User: What is the target, and where does the binder sit on it?

Expert: It is a PepSY domain-containing protein from Caulobacteraceae. The site is a largely hydrophobic patch of strands, bordered by loops and a few charged side chains. All structures and binding outcomes here are computed, and none has been measured.

User: The target sequence is: MSRLVLTFAALAVLTPAIGHASSPDAWAAFQADVRAKCLAAAQAQGMKTPEVIVHPLGTEAYGVAVLREGTDKRICVYGKQSKKVELTPAT

The starting design, an 81-residue minibinder, is: ESLKEELIELIEELLEESESIDDKKFLEILMKLVEDNPDDKLSKSDKKFFFFIVQFLKEKFPDDENIKKLYEKFKKKIEQN

Folding the sequences together gives this model.
């Protein structure tokens, strides 16, 4: 019982069939870079520990993340070539 | 005219009307995302991405009727496809 449940859950977690892209490690590294740089930019602008959600939808040139801390909600765009980010200002 | 073009025109109008530097920067960032779409056909993924953009516009400018109208257009198109 527990072994089958664990195996079933582990297969669902351990086989992240994220479209079986040509480079899952590159996709994961990209997502991590977007998260890290958007977080750093947000902290430089005064956010402390925002929730960072890297959006799976991007554009040809940009990665996108949403940052939220309380009522402060921002979009972060990540240039795929430059690897630099730009963050919407506080409302 | 396409929904992408309607969104671009809406952001351009908002930029012209805005006197706030912060609002202009917000709109310019969103315009970058909208304009950087190479698909001349609005695929299902593109419609969802533009809907995501319009949601941010609606949250930023909750009383703007043109944004509300465009929001409903995108929502309807996504639900039908």
């Amino acid at each position: 019982m527990s072994r089958l449940v664990l195996t079933f859950a582990a297969l669902a977690v351990l086989t992240p069939a994220i479209g079986h892209a040509s480079s899952p490690d590159a996709w994961a590294a990209f997502q991590a870079d977007v998260r890290a740089k958007c977080l750093a930019a947000a902290q430089a602008q005064g956010m402390k520990t925002p929730e960072v959600i890297v959006h799976p939808l991007g554009t040809e040139a940009y990665g996108v993340a949403v940052l939220r801390e309380g009522t402060d909600k921002r979009i972060c765009v990540y240039g795929k070539q430059s690897k630099k980010v730009e963050l919407t200002p506080a409302t | 005219e396409s929904l992408k073009e309607e969104l671009i025109e809406l952001i351009e109008e908002l930029l012209e009307e805005s006197e706030s530097i912060d609002d202009k920067k917000f709109l310019e960032i969103l315009m970058k995302l909208v304009e950087d779409n190479p698909d001349d056909k609005l695929s299902k993924s593109d419609k969802k991405f533009f809907f995501f953009i319009v949601q941010f516009l609606k949250e930023k400018f909750p009383d703007d009727e043109n944004i509300k109208k465009l929001y409903e257009k995108f929502k309807k198109k996504i639900e039908q496809n």

How do they meet?

Expert: The binder's second helix carries Ile29, Lys32, Leu33 and Asp36, which lie along target Val77, Glu86, Tyr62 and the Thr59 loop. Its third helix sets Phe49, Phe52 and Phe56 against target Val64, Val66 and Ile75, while binder Glu59 pairs with target Lys73.

User: The first round edits binder leucine 33 to valine, aspartate 36 to glutamate, phenylalanine 52 to isoleucine and phenylalanine 56 to leucine. Does the binder become less sticky?

Expert: Yes, it is predicted to be far less sticky. Leu33 touches target Thr59, Tyr62, Val64 and Val77, but valine reaches only Val64. Glu36 loses hydrogen bonds to target Thr59 and the Glu60 backbone, both smaller replacements for phenylalanine cover less surface, and the pose shifts. The starting design remains the current lead.

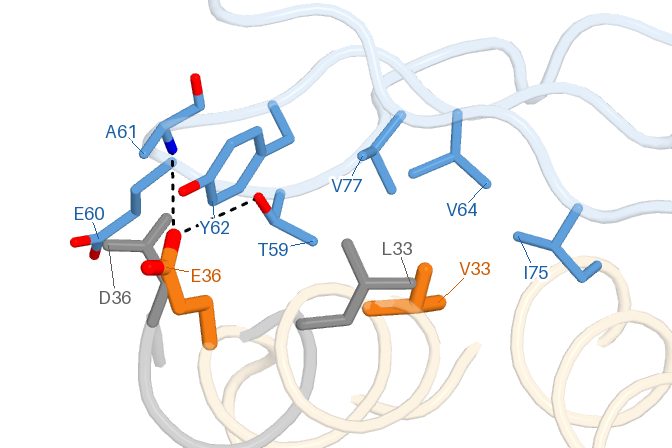
Aspartate 36 to glutamate and leucine 33 to valine near target Thr59, Tyr62 and Val64, with old side chains gray, new ones orange and target residues blue. These views use one predicted model apiece and draw its polar contacts as dashes; the text goes by what most predictions agree on, which may be fewer bonds.

User: Might aspartate 36 to phenylalanine with glutamate 59 to tryptophan bind more poorly?

Expert: Yes, much poorer binding is expected, with no reliable pose. Phenylalanine cannot reproduce Asp36's hydrogen bonding to the target's Thr59 loop, and tryptophan cannot form a salt bridge with target Lys73. Either loss could matter.

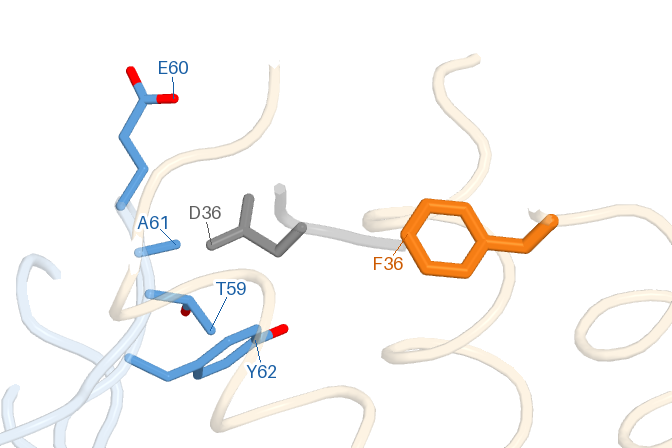
Aspartate 36 to phenylalanine, overlaid on the earlier pose beside target Thr59, Glu60, Ala61 and Tyr62.

User: Would glutamine 55 to glutamate with phenylalanine 56 to asparagine bind less well than the current lead?

Expert: No, it is predicted to bind better, and both edits carry forward. Phe56 rests on target Val66, Lys73 and Ile75. Asparagine gives up Val66 but keeps Ile75 and hydrogen-bonds to Lys73, so a polar group may suit this edge of the patch. Binder position 55 has no lasting contact either way, though an indirect contribution is possible.

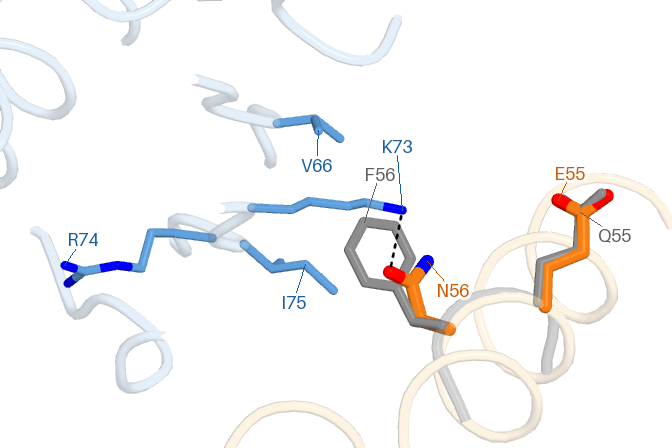
Phenylalanine 56 to asparagine and glutamine 55 to glutamate near target Val66, Lys73 and Ile75.

User: How do leucine 30 to lysine and glutamate 59 to aspartate alter the interaction?

Expert: The predicted interaction is greatly diminished, and the placement becomes uncertain. Leu30 only grazes target Ile75, but lysine would bring charge to that hydrophobic spot. Aspartate keeps Glu59's charge yet may be too short to reach target Lys73.

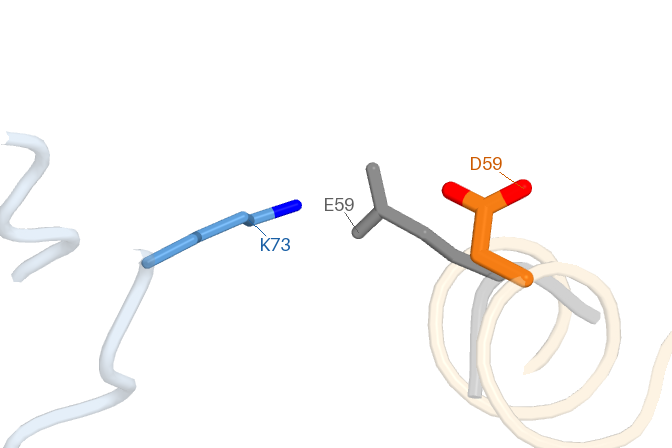
Glutamate 59 to aspartate, overlaid on the earlier pose beside target Lys73.

User: Is it favourable to change isoleucine 29 to histidine, lysine 32 to tyrosine, phenylalanine 49 to leucine and phenylalanine 52 to aspartate?

Expert: It is modelled as strongly unfavourable, with no dependable pose. In the current lead, Phe49 spans target His55, Leu57, Gly58, Thr59 and Val64, while Phe52 covers His55, Val64 and Val66. Placing aspartate against valines is probably costly, but the other three edits also alter contact residues.

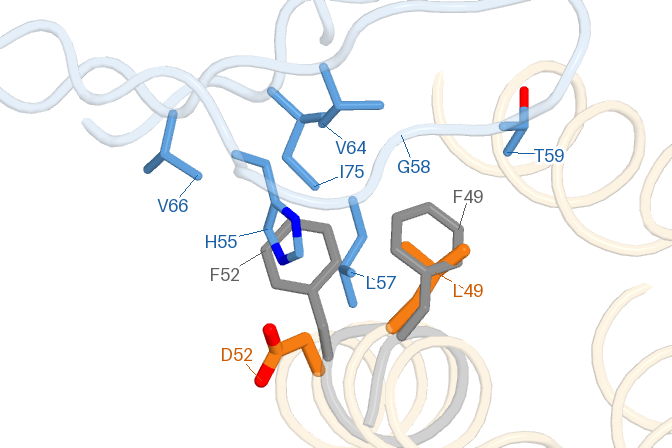
Phenylalanine 49 to leucine and phenylalanine 52 to aspartate, overlaid on the earlier pose near target His55, Val64 and Val66.

User: With lysine 32 to phenylalanine, serine 45 to leucine and glutamate 59 to leucine, is the binder less sticky?

Expert: Yes, far less in the prediction, which finds no convincing arrangement. The edits remove the charges behind two salt bridges, binder Lys32 to target Glu86 and binder Glu59 to target Lys73. That seems likelier to matter than Ser45's faint touch on target Leu57.

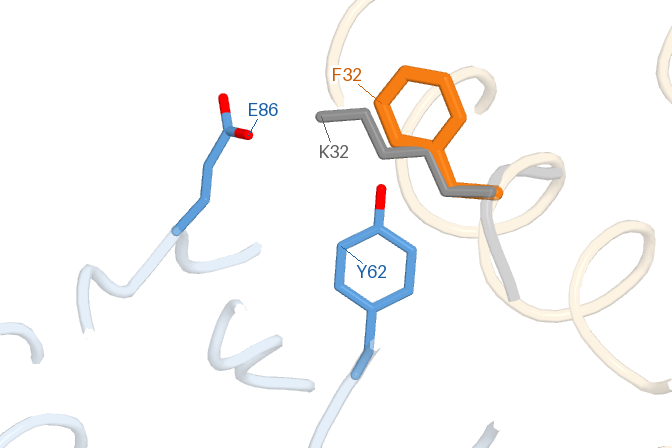
Lysine 32 to phenylalanine beside target Tyr62 and Glu86.

User: Might isoleucine 29 to tyrosine, lysine 32 to leucine, serine 45 to leucine and phenylalanine 49 to isoleucine weaken binding?

Expert: Yes, a large drop is expected, and the pose is unresolved. Ile29 fits against target Val77, Glu86 and Thr88, where tyrosine may be too bulky. Leu32 cannot pair with target Glu86, and isoleucine lacks Phe49's broad ring.

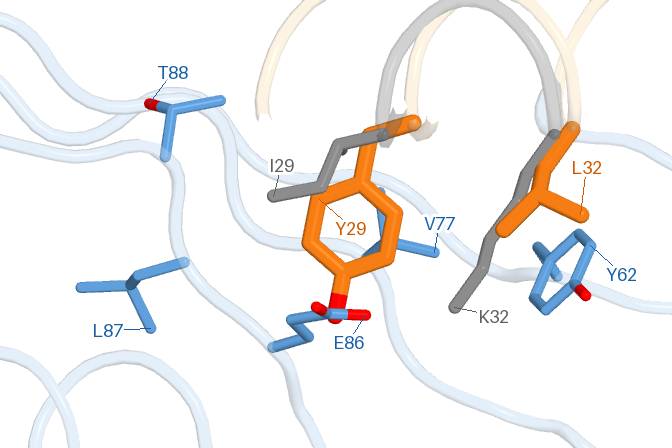
Isoleucine 29 to tyrosine and lysine 32 to leucine, overlaid on the earlier pose near target Tyr62, Val77 and Glu86.

User: Would aspartate 22 to glutamate, leucine 33 to isoleucine, glutamate 59 to histidine and lysine 60 to valine bind less well than the current lead?

Expert: Yes, it is predicted to bind much less well, without a trustworthy pose. Histidine removes the negative charge facing target Lys73, and isoleucine branches nearer the backbone, perhaps spoiling Leu33's fit. Binder Asp22 touches target Pro89, while Lys60 has no stable partner in the current lead. The individual effects cannot be separated.

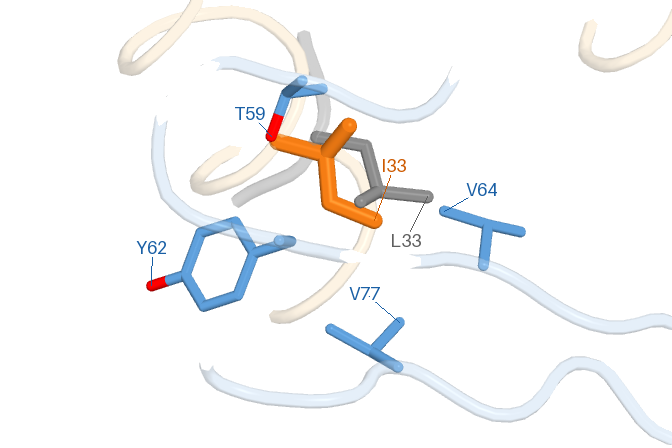
Leucine 33 to isoleucine, overlaid on the earlier pose near target Tyr62, Val64 and Val77.

User: How do isoleucine 29 to glutamine, leucine 33 to valine, aspartate 36 to isoleucine and phenylalanine 49 to tyrosine affect the interaction?

Expert: The modelled interaction is sharply diminished, with no clear placement. Gln29 and Tyr49 add polar groups at packing positions, Val33 has less reach, and Ile36 has no side-chain group to hydrogen-bond with the target's Thr59 loop. Any of these could contribute.

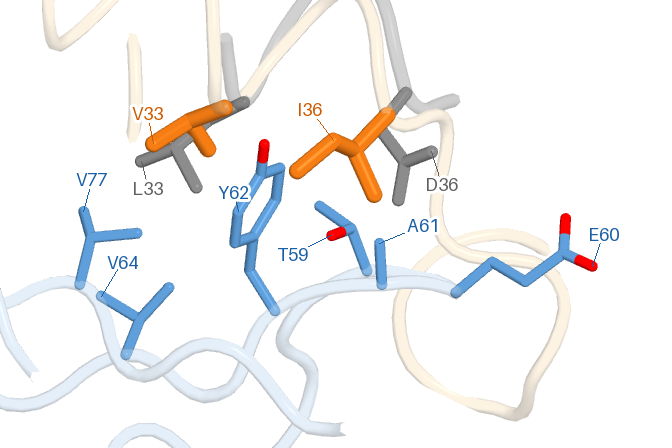
Aspartate 36 to isoleucine and leucine 33 to valine, overlaid on the earlier pose near target Thr59, Tyr62 and Val64.

User: Are isoleucine 8 to valine, isoleucine 29 to leucine, serine 45 to aspartate and lysine 60 to arginine favourable together?

Expert: They are predicted to be favourable, and all four join the current lead. Leu29 keeps isoleucine's contacts and adds target Leu87. Asp45 settles against target Leu57, and Arg60 gains a hydrogen bond to the target's Pro89 backbone. Val8 lies away from the interface. The gain belongs to the set as a whole.

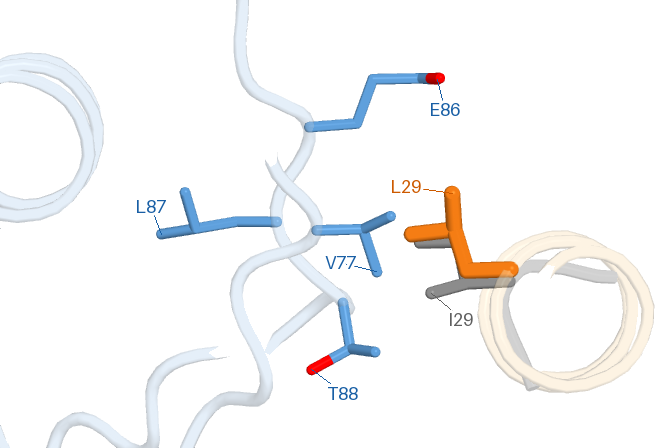
Isoleucine 29 to leucine among target Val77, Glu86, Leu87 and Thr88.

User: Do phenylalanine 26 to methionine and arginine 60 to alanine make the binder less sticky?

Expert: Yes, much less sticky by prediction, and the pose is in doubt. Phe26 leans on target Thr88, and Arg60 bonds to the neighbouring Pro89 backbone. Swapping the ring for a flexible chain while removing that hydrogen bond may loosen the hold on this loop.

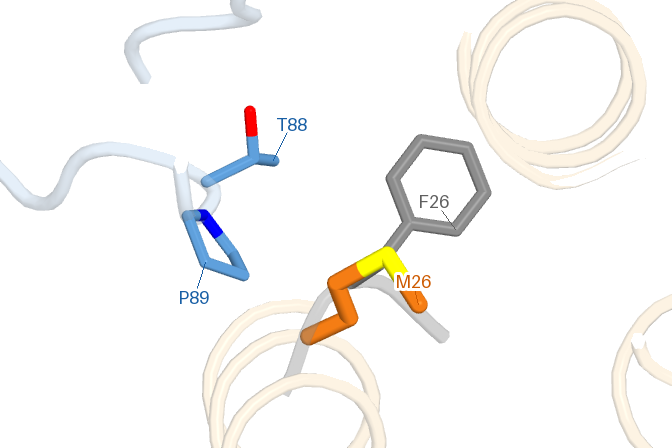
Phenylalanine 26 to methionine beside target Thr88 and Pro89.

User: Might leucine 29 to isoleucine, aspartate 45 to asparagine, phenylalanine 51 to leucine and lysine 77 to glutamate bind more poorly?

Expert: No, similar binding is expected, and the current lead stays. Ile29 loses target Leu87 but keeps its other partners, and Asn45 still meets target Leu57. Binder positions 51 and 77 make no persistent contact. Neither the Leu87 contact nor the charge at 45 appears essential.

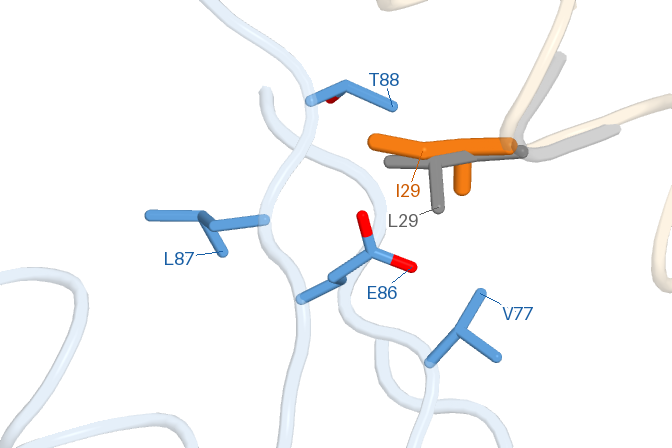
Leucine 29 to isoleucine among target Val77, Glu86, Leu87 and Thr88.

User: Would leucine 29 to isoleucine with lysine 32 to phenylalanine bind less well than the current lead?

Expert: Yes, far less well in the prediction. Lys32 lies along target Tyr62 and forms a salt bridge with Glu86, whereas phenylalanine only brushes Tyr62. Since Ile29 is tolerated in the previous round, losing the lysine is the likely cause.

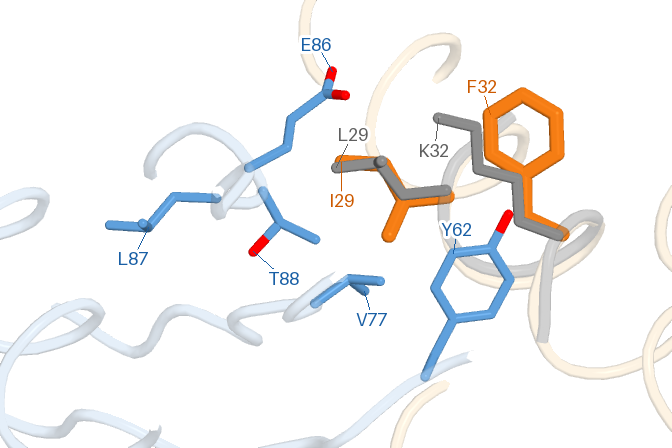
Leucine 29 to isoleucine and lysine 32 to phenylalanine near target Tyr62, Val77 and Glu86.

User: How do asparagine 37 to methionine, phenylalanine 52 to asparagine, glutamate 59 to aspartate and arginine 60 to isoleucine alter the interaction?

Expert: The computed interaction is greatly diminished, with no settled pose. Phe52 now covers target His55, Val64, Val66 and Ile75, a mostly hydrophobic surface that probably suits asparagine poorly. The edits also shorten the partner of target Lys73 and remove Arg60's hydrogen bond. Binder Asn37 only skims target Thr59, so methionine's effect is unclear.

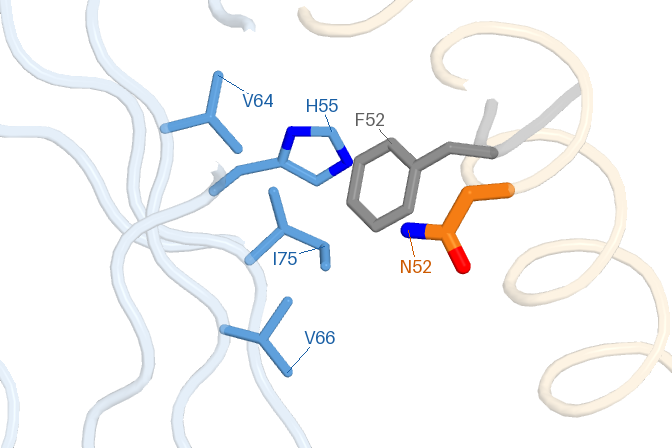
Phenylalanine 52 to asparagine, overlaid on the earlier pose near target His55, Val64, Val66 and Ile75.

User: Is it favourable to change phenylalanine 26 to tyrosine, leucine 29 to glutamate and aspartate 36 to glutamate?

Expert: It is predicted to be very unfavourable, and no firm pose emerges. Glu29 would put negative charge beside target Val77 and Glu86, risking burial and repulsion. Glu36 may overreach the loop that aspartate fits, and Tyr26 adds a hydroxyl near target Thr88.

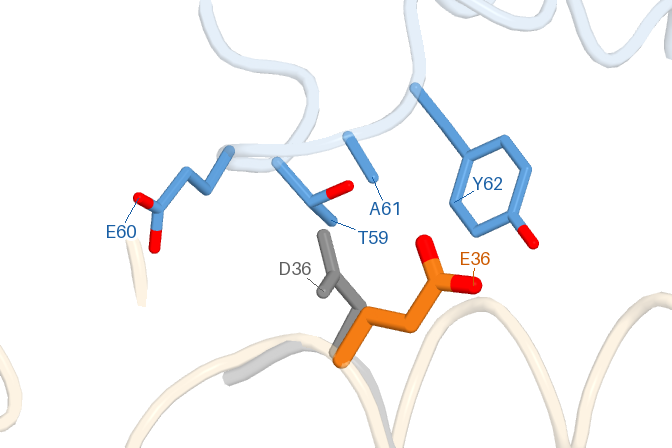
Aspartate 36 to glutamate, overlaid on the earlier pose beside target Thr59, Glu60, Ala61 and Tyr62.

User: With leucine 30 to methionine, asparagine 37 to leucine and lysine 44 to leucine, does the binder become less sticky?

Expert: No, it is predicted to become stickier, and all three edits are kept. Met30 reaches target Ile75, which Leu30 does not consistently touch, and Leu37 turns a glancing contact with target Thr59 into packing. Position 44 has no regular target contact before or after. Extra hydrophobic coverage plausibly helps, though no edit is tested alone.

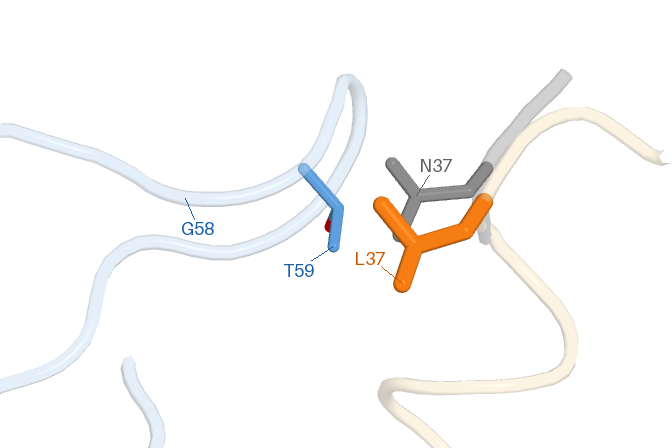
Asparagine 37 to leucine beside target Gly58 and Thr59.

User: Which design is best overall?

Expert: That latest variant, which combines the edits of rounds three, ten and sixteen. It has a confidently modelled interface and is predicted to bind far better than the start.

Its sequence is: ESLKEELVELIEELLEESESIDDKKFLELMMKLVEDLPDDKLSLDDKKFFFFIVENLKERFPDDENIKKLYEKFKKKIEQN

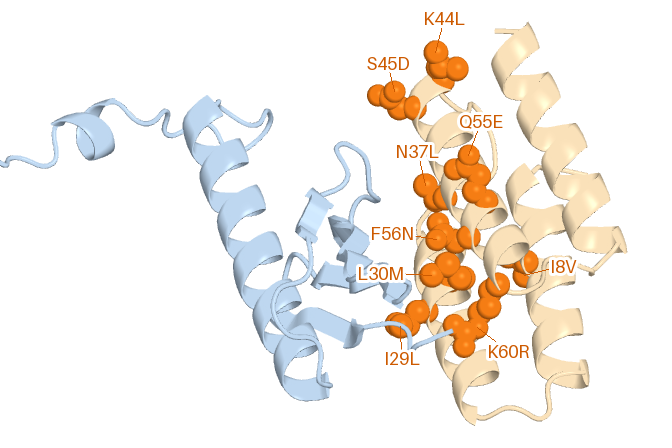
The whole final complex, with the target pale blue, the binder pale orange and side chains that differ from the start as orange spheres.

User: What does this target want from a binder?

Expert: The predictions favor a hydrophobic centre, with Leu33, Phe49 and Phe52 over target Val64 and its neighbours, and leucine or isoleucine at 29 against target Val77. Around it, they favor binder Phe26 on target Thr88, Met30 on Ile75 and Leu37 on Thr59.

At the rim, they favor matched polar groups: binder Lys32 for target Glu86, Asp36 for the Thr59 loop, Asn56 and Glu59 for Lys73, and Arg60 for the Pro89 and Ala90 backbone.

They disfavor smaller or charged side chains in the centre, hydrophobic replacements for the salt bridges, and changing the length of the acids at binder positions 36 and 59. Because every round combines edits, these preferences are inferences, with Lys32 the most directly supported.